The site on this target, a DUF1203 domain-containing protein, poses a problem of mixed chemistry. Aromatic and aliphatic side chains on its strands and loops lie among acidic and basic ones, so a binder has to cover nonpolar surface while also accommodating charged groups. The starting binder is a helical miniprotein of 82 residues. All structures and binding effects described here come from computation rather than measurement.

Target sequence: MTTYPTHTARTTYTARPIGPSALKELRDTDDAGRPRVPFTDDEGGAPLRCCLRRSEPGEHIVLVSYAPLRRWAAETGAEPGAYDERGPVFIHAAECEGPAGDGHPFTGAHRTVRRYSADGRILGGRLVEVPDAAAADQAFDEAFAEAFGDPETRLVHVRAVEYGCFLYEVRRP

Starting binder sequence: GETLFDYLKKVFPPEEMEKLKKLLREKLKKSPIFKKMAERMDEEVLFELIAEQYVNQAFTNLELAGEDPKNPEKIREIIKNQ

Computed backbone of the complex, before any changes:
Amino acid sequence: MTTYPTHTARTTYTARPIGPSALKELRDTDDAGRPRVPFTDDEGGAPLRCCLRRSEPGEHIVLVSYAPLRRWAAETGAEPGAYDERGPVFIHAAECEGPAGDGHPFTGAHRTVRRYSADGRILGGRLVEVPDAAAADQAFDEAFAEAFGDPETRLVHVRAVEYGCFLYEVRRP
Amino acid sequence: GETLFDYLKKVFPPEEMEKLKKLLREKLKKSPIFKKMAERMDEEVLFELIAEQYVNQAFTNLELAGEDPKNPEKIREIIKNQ
């Protein structure tokens, strides 16, 4: 007698780190055209966009300019439009293993969820209260389901509220 | 194409652009994460990157509310309240 595993039928929204080829480029010359100098992060706690976790004290990291919408638009043939921007992000200085798991990162804070169409136009943005880790995945899944409930939404950015810094993207599943 | 921040640099009178920059610098001086980044990136370069993100966020809010995002007083008000 053959048994099948029980599936929970749900849409999975994946927090995407900065990809390996973009990371290789950024470690050489960032999106503002500048080489950047790696350093040892004695304090730790820097939000790393290569692996979607905070740095540990003593890790070797670098601060780079990154243009997430421009890079996505180049991949997809879209035009980034007026809301294109570069912004500062921390990444590991060397290749790392990427995200450790499939949970949503950078929880326990308010986040901005910003939506873009296939042609790179901004469709909306809203504030999301993300509770502690126990309920964070549900809060994010609900926010992403709402965002992608509009069939025009192709891309979502999750950003810090205070200064608008880019954290990660989610693409339509 | 031309970013929204590039557009503002063209249409704002220089005095208004300086007032906007001053307001944003005052907010950033209080930020621990900005201080950490400024140890590793030239402060003026970092400021320009952050200003670009702020302006985009402010314009997003104004455009979605149906308001004219090209009014300097509205942009300053949004930045103050963020």

In the starting model, the binder's fourth helix supplies much of the interface, running past target residues E85 to P88 and E162 to G164. The third helix and the loop after it meet the target's F39, L63 and F90, while the first helix lies beside its A82 and Y83.

Step 1 combines L to T at position 4, in the first helix, with M to I at position 41, in the loop after the third helix, and the pair is predicted to help binding. L4 rests against the target's A82 and Y83 and has a backbone hydrogen bond to A82, whereas T4 hydrogen-bonds to the backbones of A82 and D84. M41 touches the target's R36, L63 and V64, whereas I41 settles against F39 and L63, a nonpolar patch that plausibly suits a compact, branched side chain. The binder also repositions, and its D6 gains a salt bridge to the target's R86. This step cannot apportion the gain between the edits, and both are carried forward.

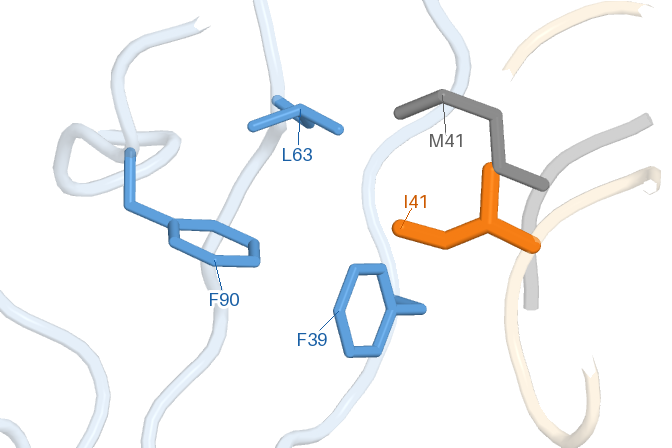
M to I at position 41 is shown near target F39, L63 and F90, with the old binder laid onto the new pose, the old side chain in gray, the new one in orange and target residues in blue. Each close-up shows one of several predicted models, with close polar atoms joined by dashes; the discussion ignores those that don't recur across predictions.

Step 2 models N to Y at position 56, in the fourth helix, and the edit appears to enhance binding. N56 touches only the target's E85, while Y56 lies against both D84 and E85. The broad ring probably covers more of this loop than the small amide can. The binder's N terminus rearranges as well: G1 and E2 form backbone hydrogen bonds to the target's D84, and T4 trades its hydrogen bonds for contact with the target's Y83. Y56 is retained.

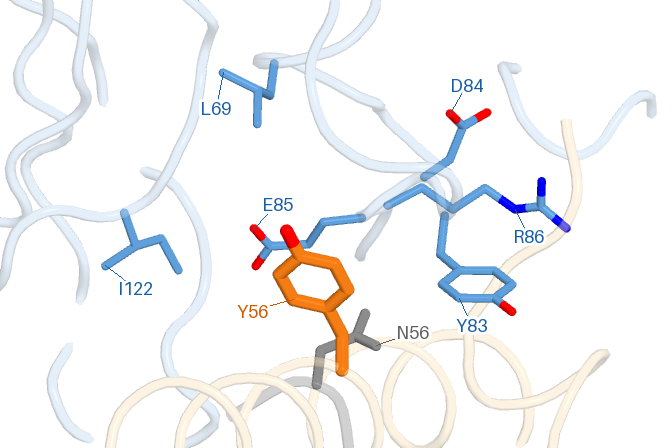
N to Y at position 56 is shown with target Y83, D84, E85 and R86.

In step 3, the variant with I to Y at position 41 has lower predicted affinity than the best design so far. In that design I41 touches the target's F39, L63 and F90. Y41 keeps F39 and L63 and adds a hydrogen bond to the L63 backbone, but loses F90. A flat ring may fit this patch less closely than a branched aliphatic group, with the new hydrogen bond failing to compensate. I41 stays.

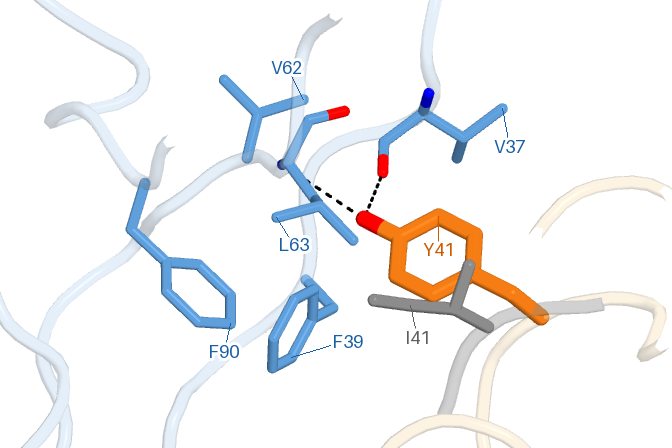
I to Y at position 41 is shown with target F39, L63 and F90.

Step 4 evaluates K in place of tyrosine, that is, Y to K at position 56, which is predicted to hurt binding severely. K56 hydrogen-bonds to the backbones of the target's A82 and Y83 and touches Y83 and E85, but gives up the ring's contact with D84. The hydrogen bonds from the binder's G1 and E2 to D84 also disappear. Although lysine looks like a natural partner for an acidic loop, it forms no salt bridge here, suggesting that surface coverage matters more than charge at this position. The edit is discarded.

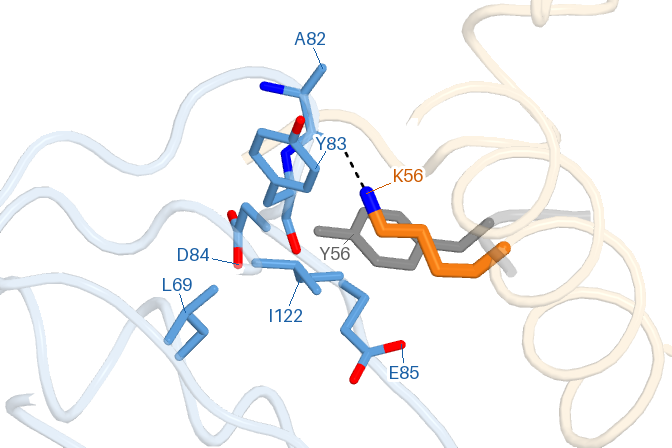
Y to K at position 56 is shown with target A82, Y83, D84 and E85.

Step 5 models H at the same loop site as step 3, an edit of I to H at position 41, and it appears to impair binding. Like tyrosine, histidine keeps the target's F39 and L63 but loses F90. Its ring is smaller than tyrosine's, so the likelier shared drawback is a flat, partly polar group against a hydrophobic surface. I41 is kept.

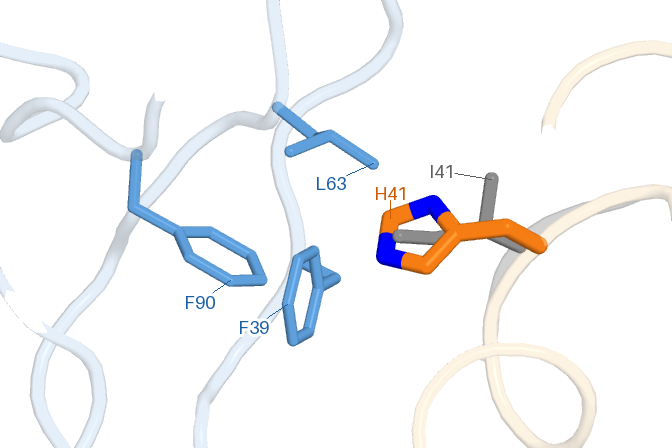
I to H at position 41 is shown with target F39, L63 and F90.

In step 6, S to D at position 31, in the loop between the second and third helices, gives lower predicted affinity than the best design so far. S31 hydrogen-bonds to the target's E162 and Y163. D31 still touches and hydrogen-bonds to Y163 but loses the bond to E162. A hydroxyl can donate a hydrogen bond, whereas a carboxylate cannot and may be repelled by the nearby glutamate. Contacts around the binder's N terminus also change, so the cause may not be purely local. S31 remains.

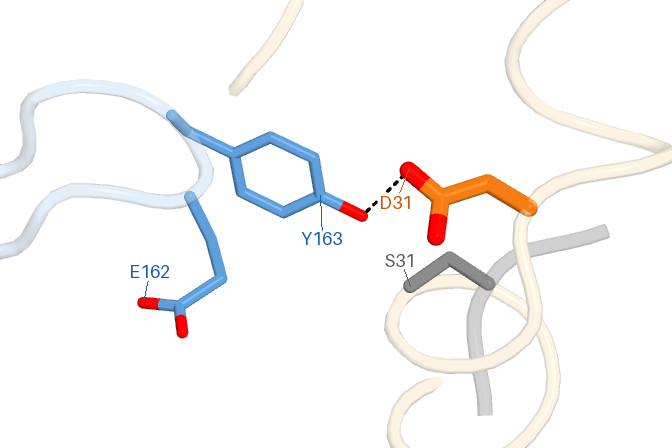
S to D at position 31 is shown with target E162 and Y163.

Step 7 pairs Y to F at position 54 with L to I at position 64, both in the fourth helix, and together they are predicted neither to help nor to hurt binding. F54 lies against the target's Y163 just as Y54 does. I64 has no persistent contact, whereas L64 reaches the target's I122. Unless the effects cancel, neither the hydroxyl at 54 nor the contact at 64 contributes much. Neither edit is adopted.

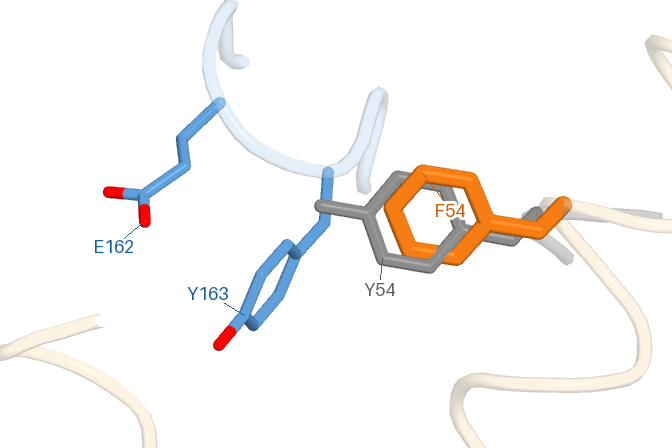
Y to F at position 54 is shown with target E162 and Y163.

Step 8 models F to M at position 59, in the fourth helix, which appears to weaken binding. Both side chains touch the target's Y83. Elsewhere, the binder's T4 loses Y83 and its Y56 gains it, among other small rearrangements. The contacts do not clearly explain the result, although a rigid aromatic ring may pair with Y83 better than a flexible thioether does. F59 is retained.

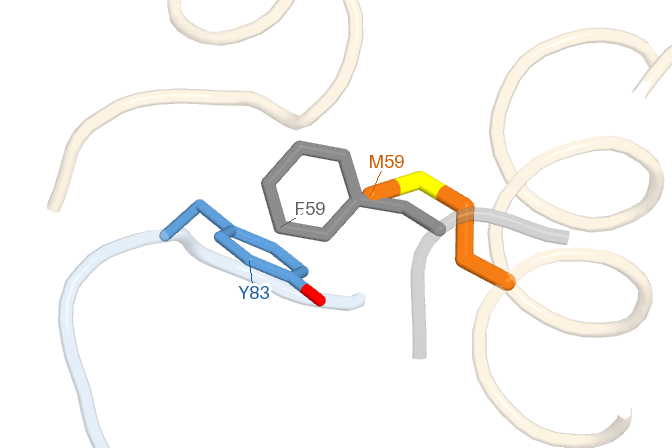
F to M at position 59 is shown with target Y83.

In step 9, the variant with Q to E at position 57, in the fourth helix, has higher predicted affinity than the best design so far. Q57 hydrogen-bonds to the backbone of the target's Y163. E57 instead forms salt bridges with R114 and R159, both on target strands. Because glutamine and glutamate are nearly the same size and no other contacts change, charge pairing is the most likely source of the gain. E57 is carried forward.

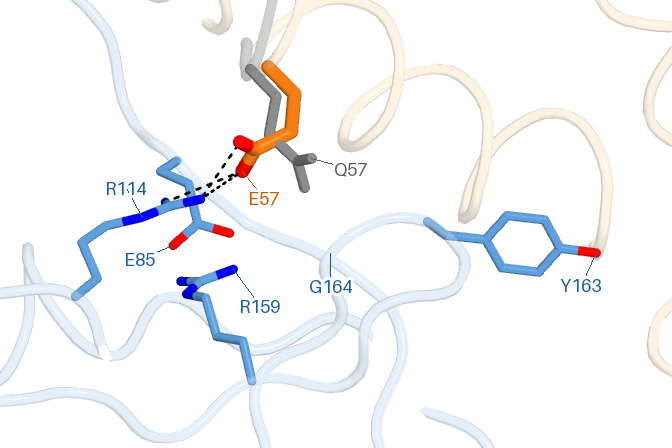
Q to E at position 57 is shown with target R114, R159 and Y163.

Step 10 evaluates I to V at position 50 together with E to D at position 57, and this combination is predicted to hurt binding. Each edit shortens a side chain of the fourth helix by one carbon. I50 lies against the target's Y163, whereas V50 only grazes P88. D57 keeps the salt bridge to the target's R114 but no longer pairs with R159. Insufficient reach is a plausible explanation at either position, and the two effects cannot be separated. Both edits are dropped.

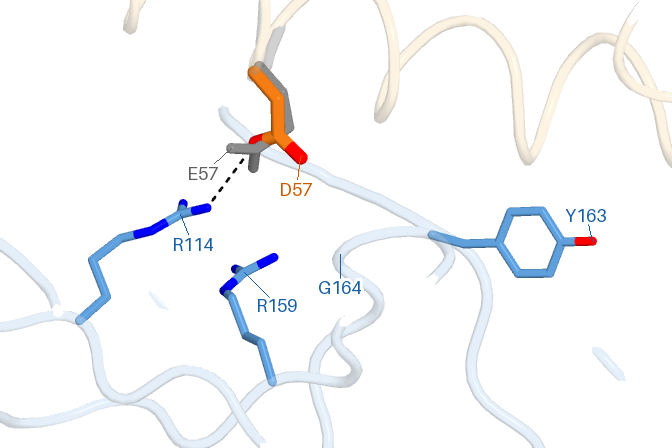
E to D at position 57 is shown with target R114 and R159.

Step 11 models I to M at position 41, restoring the starting residue, and it appears to impair binding greatly. M41 touches the target's R36 and L63 and leaves F39. The binder moves on the target, and its G1, E2 and T4 lose their contacts with D84 and Y83. The compact isoleucine may therefore help set the placement of the whole binder in a way that the longer, flexible methionine does not. This single edit supports a contribution from I41 in step 1, while that of T4 remains unresolved. I41 stays.

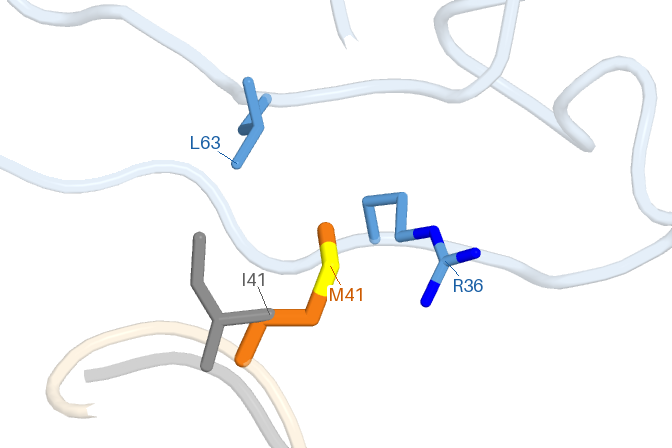
I to M at position 41 is shown with target R36 and L63, with the old binder laid onto the new pose.

In step 12, Q to D at position 53, in the fourth helix, gives far lower predicted affinity than the best design so far. Q53 hydrogen-bonds to the target's E85 and lies close against G87 and G164. The D53 variant cannot be placed reliably on the target, so its contacts are unknown. Aspartate is shorter, lacks the amide donor and would bring negative charge near E85, any of which could disrupt this part of the interface. Q53 is kept.

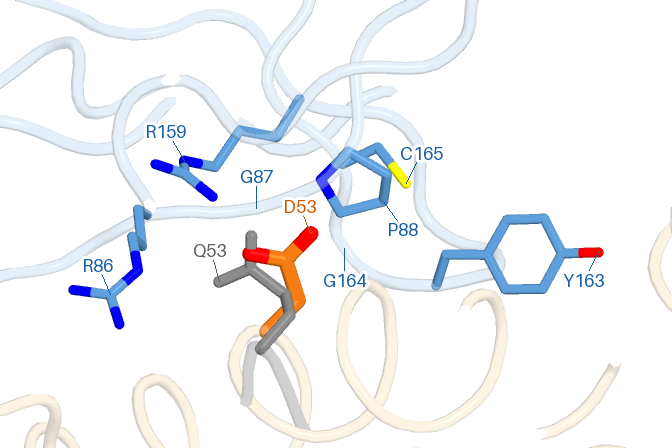
Q to D at position 53 is shown with target G87, P88 and G164.

Step 13 combines S to D at position 31 with R to K at position 40, in the third helix, and the predicted binding is essentially unchanged. D31 again keeps the target's Y163 and loses E162. K40 reproduces both the contact with the target's F39 and the salt bridge to D42 that R40 makes. The contacts do not explain why the penalty seen in step 6 is absent. Lysine may offset it, but is not tested alone, so the case against D31 is tentative. Neither edit is carried forward.

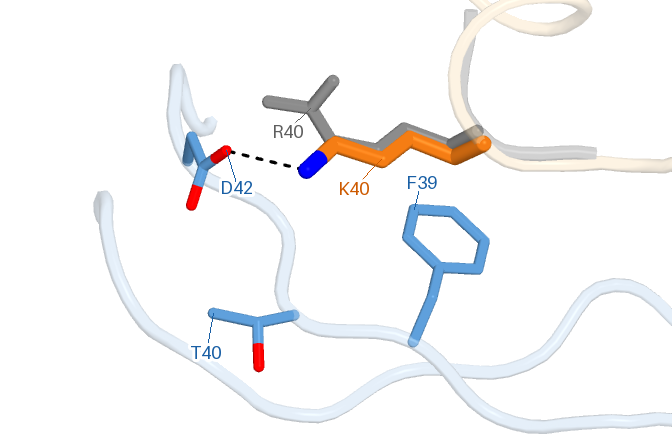
R to K at position 40 is shown with target F39, T40 and D42.

Step 14 models K to N at position 36, in the third helix, along with Y to K at position 56, and the pair appears to weaken binding sharply. N36 replaces the salt bridge from K36 to the target's E43 with a hydrogen bond. K56 touches E85 but loses the contact with D84 and again forms no salt bridge. Lysine at 56 alone produces a large predicted loss in step 4, so it could account for this result, leaving the cost of N36 uncertain. Both edits are discarded.

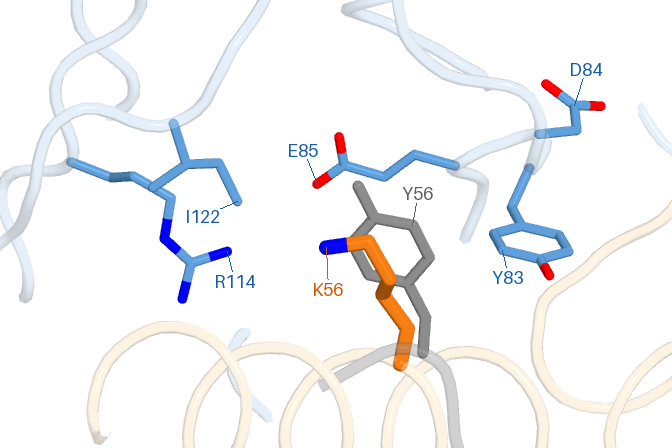
Y to K at position 56 is shown with target Y83, D84 and E85.

In step 15, the variant with E to Q at position 2, in the N-terminal loop, has a predicted affinity similar to that of the best design so far. Both residues hydrogen-bond to the target's D84 from backbone to backbone, which probably explains why removing the side-chain charge matters little. E2 is retained.

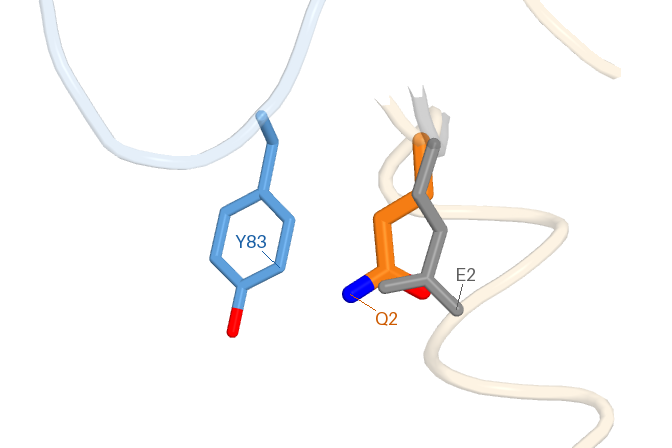
E to Q at position 2 is shown with target Y83.

The best design overall is the one from step 9, which carries L to T at position 4, M to I at position 41, N to Y at position 56 and Q to E at position 57. It is predicted to bind far better than the starting design, and its interface is modeled with confidence.

Final binder sequence: GETTFDYLKKVFPPEEMEKLKKLLREKLKKSPIFKKMAERIDEEVLFELIAEQYVYEAFTNLELAGEDPKNPEKIREIIKNQ

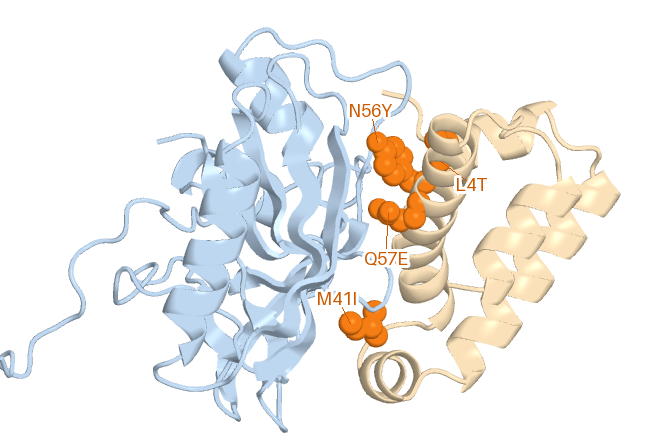
The whole final complex is shown with the target in pale blue, the binder in pale orange and the side chains that differ from the start as orange spheres.

Against this target, the predictions favor a binder anchored by its fourth helix and by position 41. They favor isoleucine at 41 against the target's F39 and L63, tyrosine at 56 across D84 and E85, and glutamate at 57 reaching both R114 and R159. They also support keeping glutamine at 53 beside the target's E85, G87 and G164, and phenylalanine at 59 against Y83. With less certainty, they favor serine at 31 and isoleucine at 50, both next to the target's Y163, while positions 2, 54 and 64 appear to tolerate the conservative edits tried.

The predictions disfavor methionine, tyrosine or histidine at 41, lysine at 56, aspartate at 53, methionine at 59, and shortening 50 and 57 together. Added charge is favored where it reaches a complementary partner, as at the target's arginine pair, while the acidic D84 and E85 loop appears better served by an aromatic ring than by a lysine.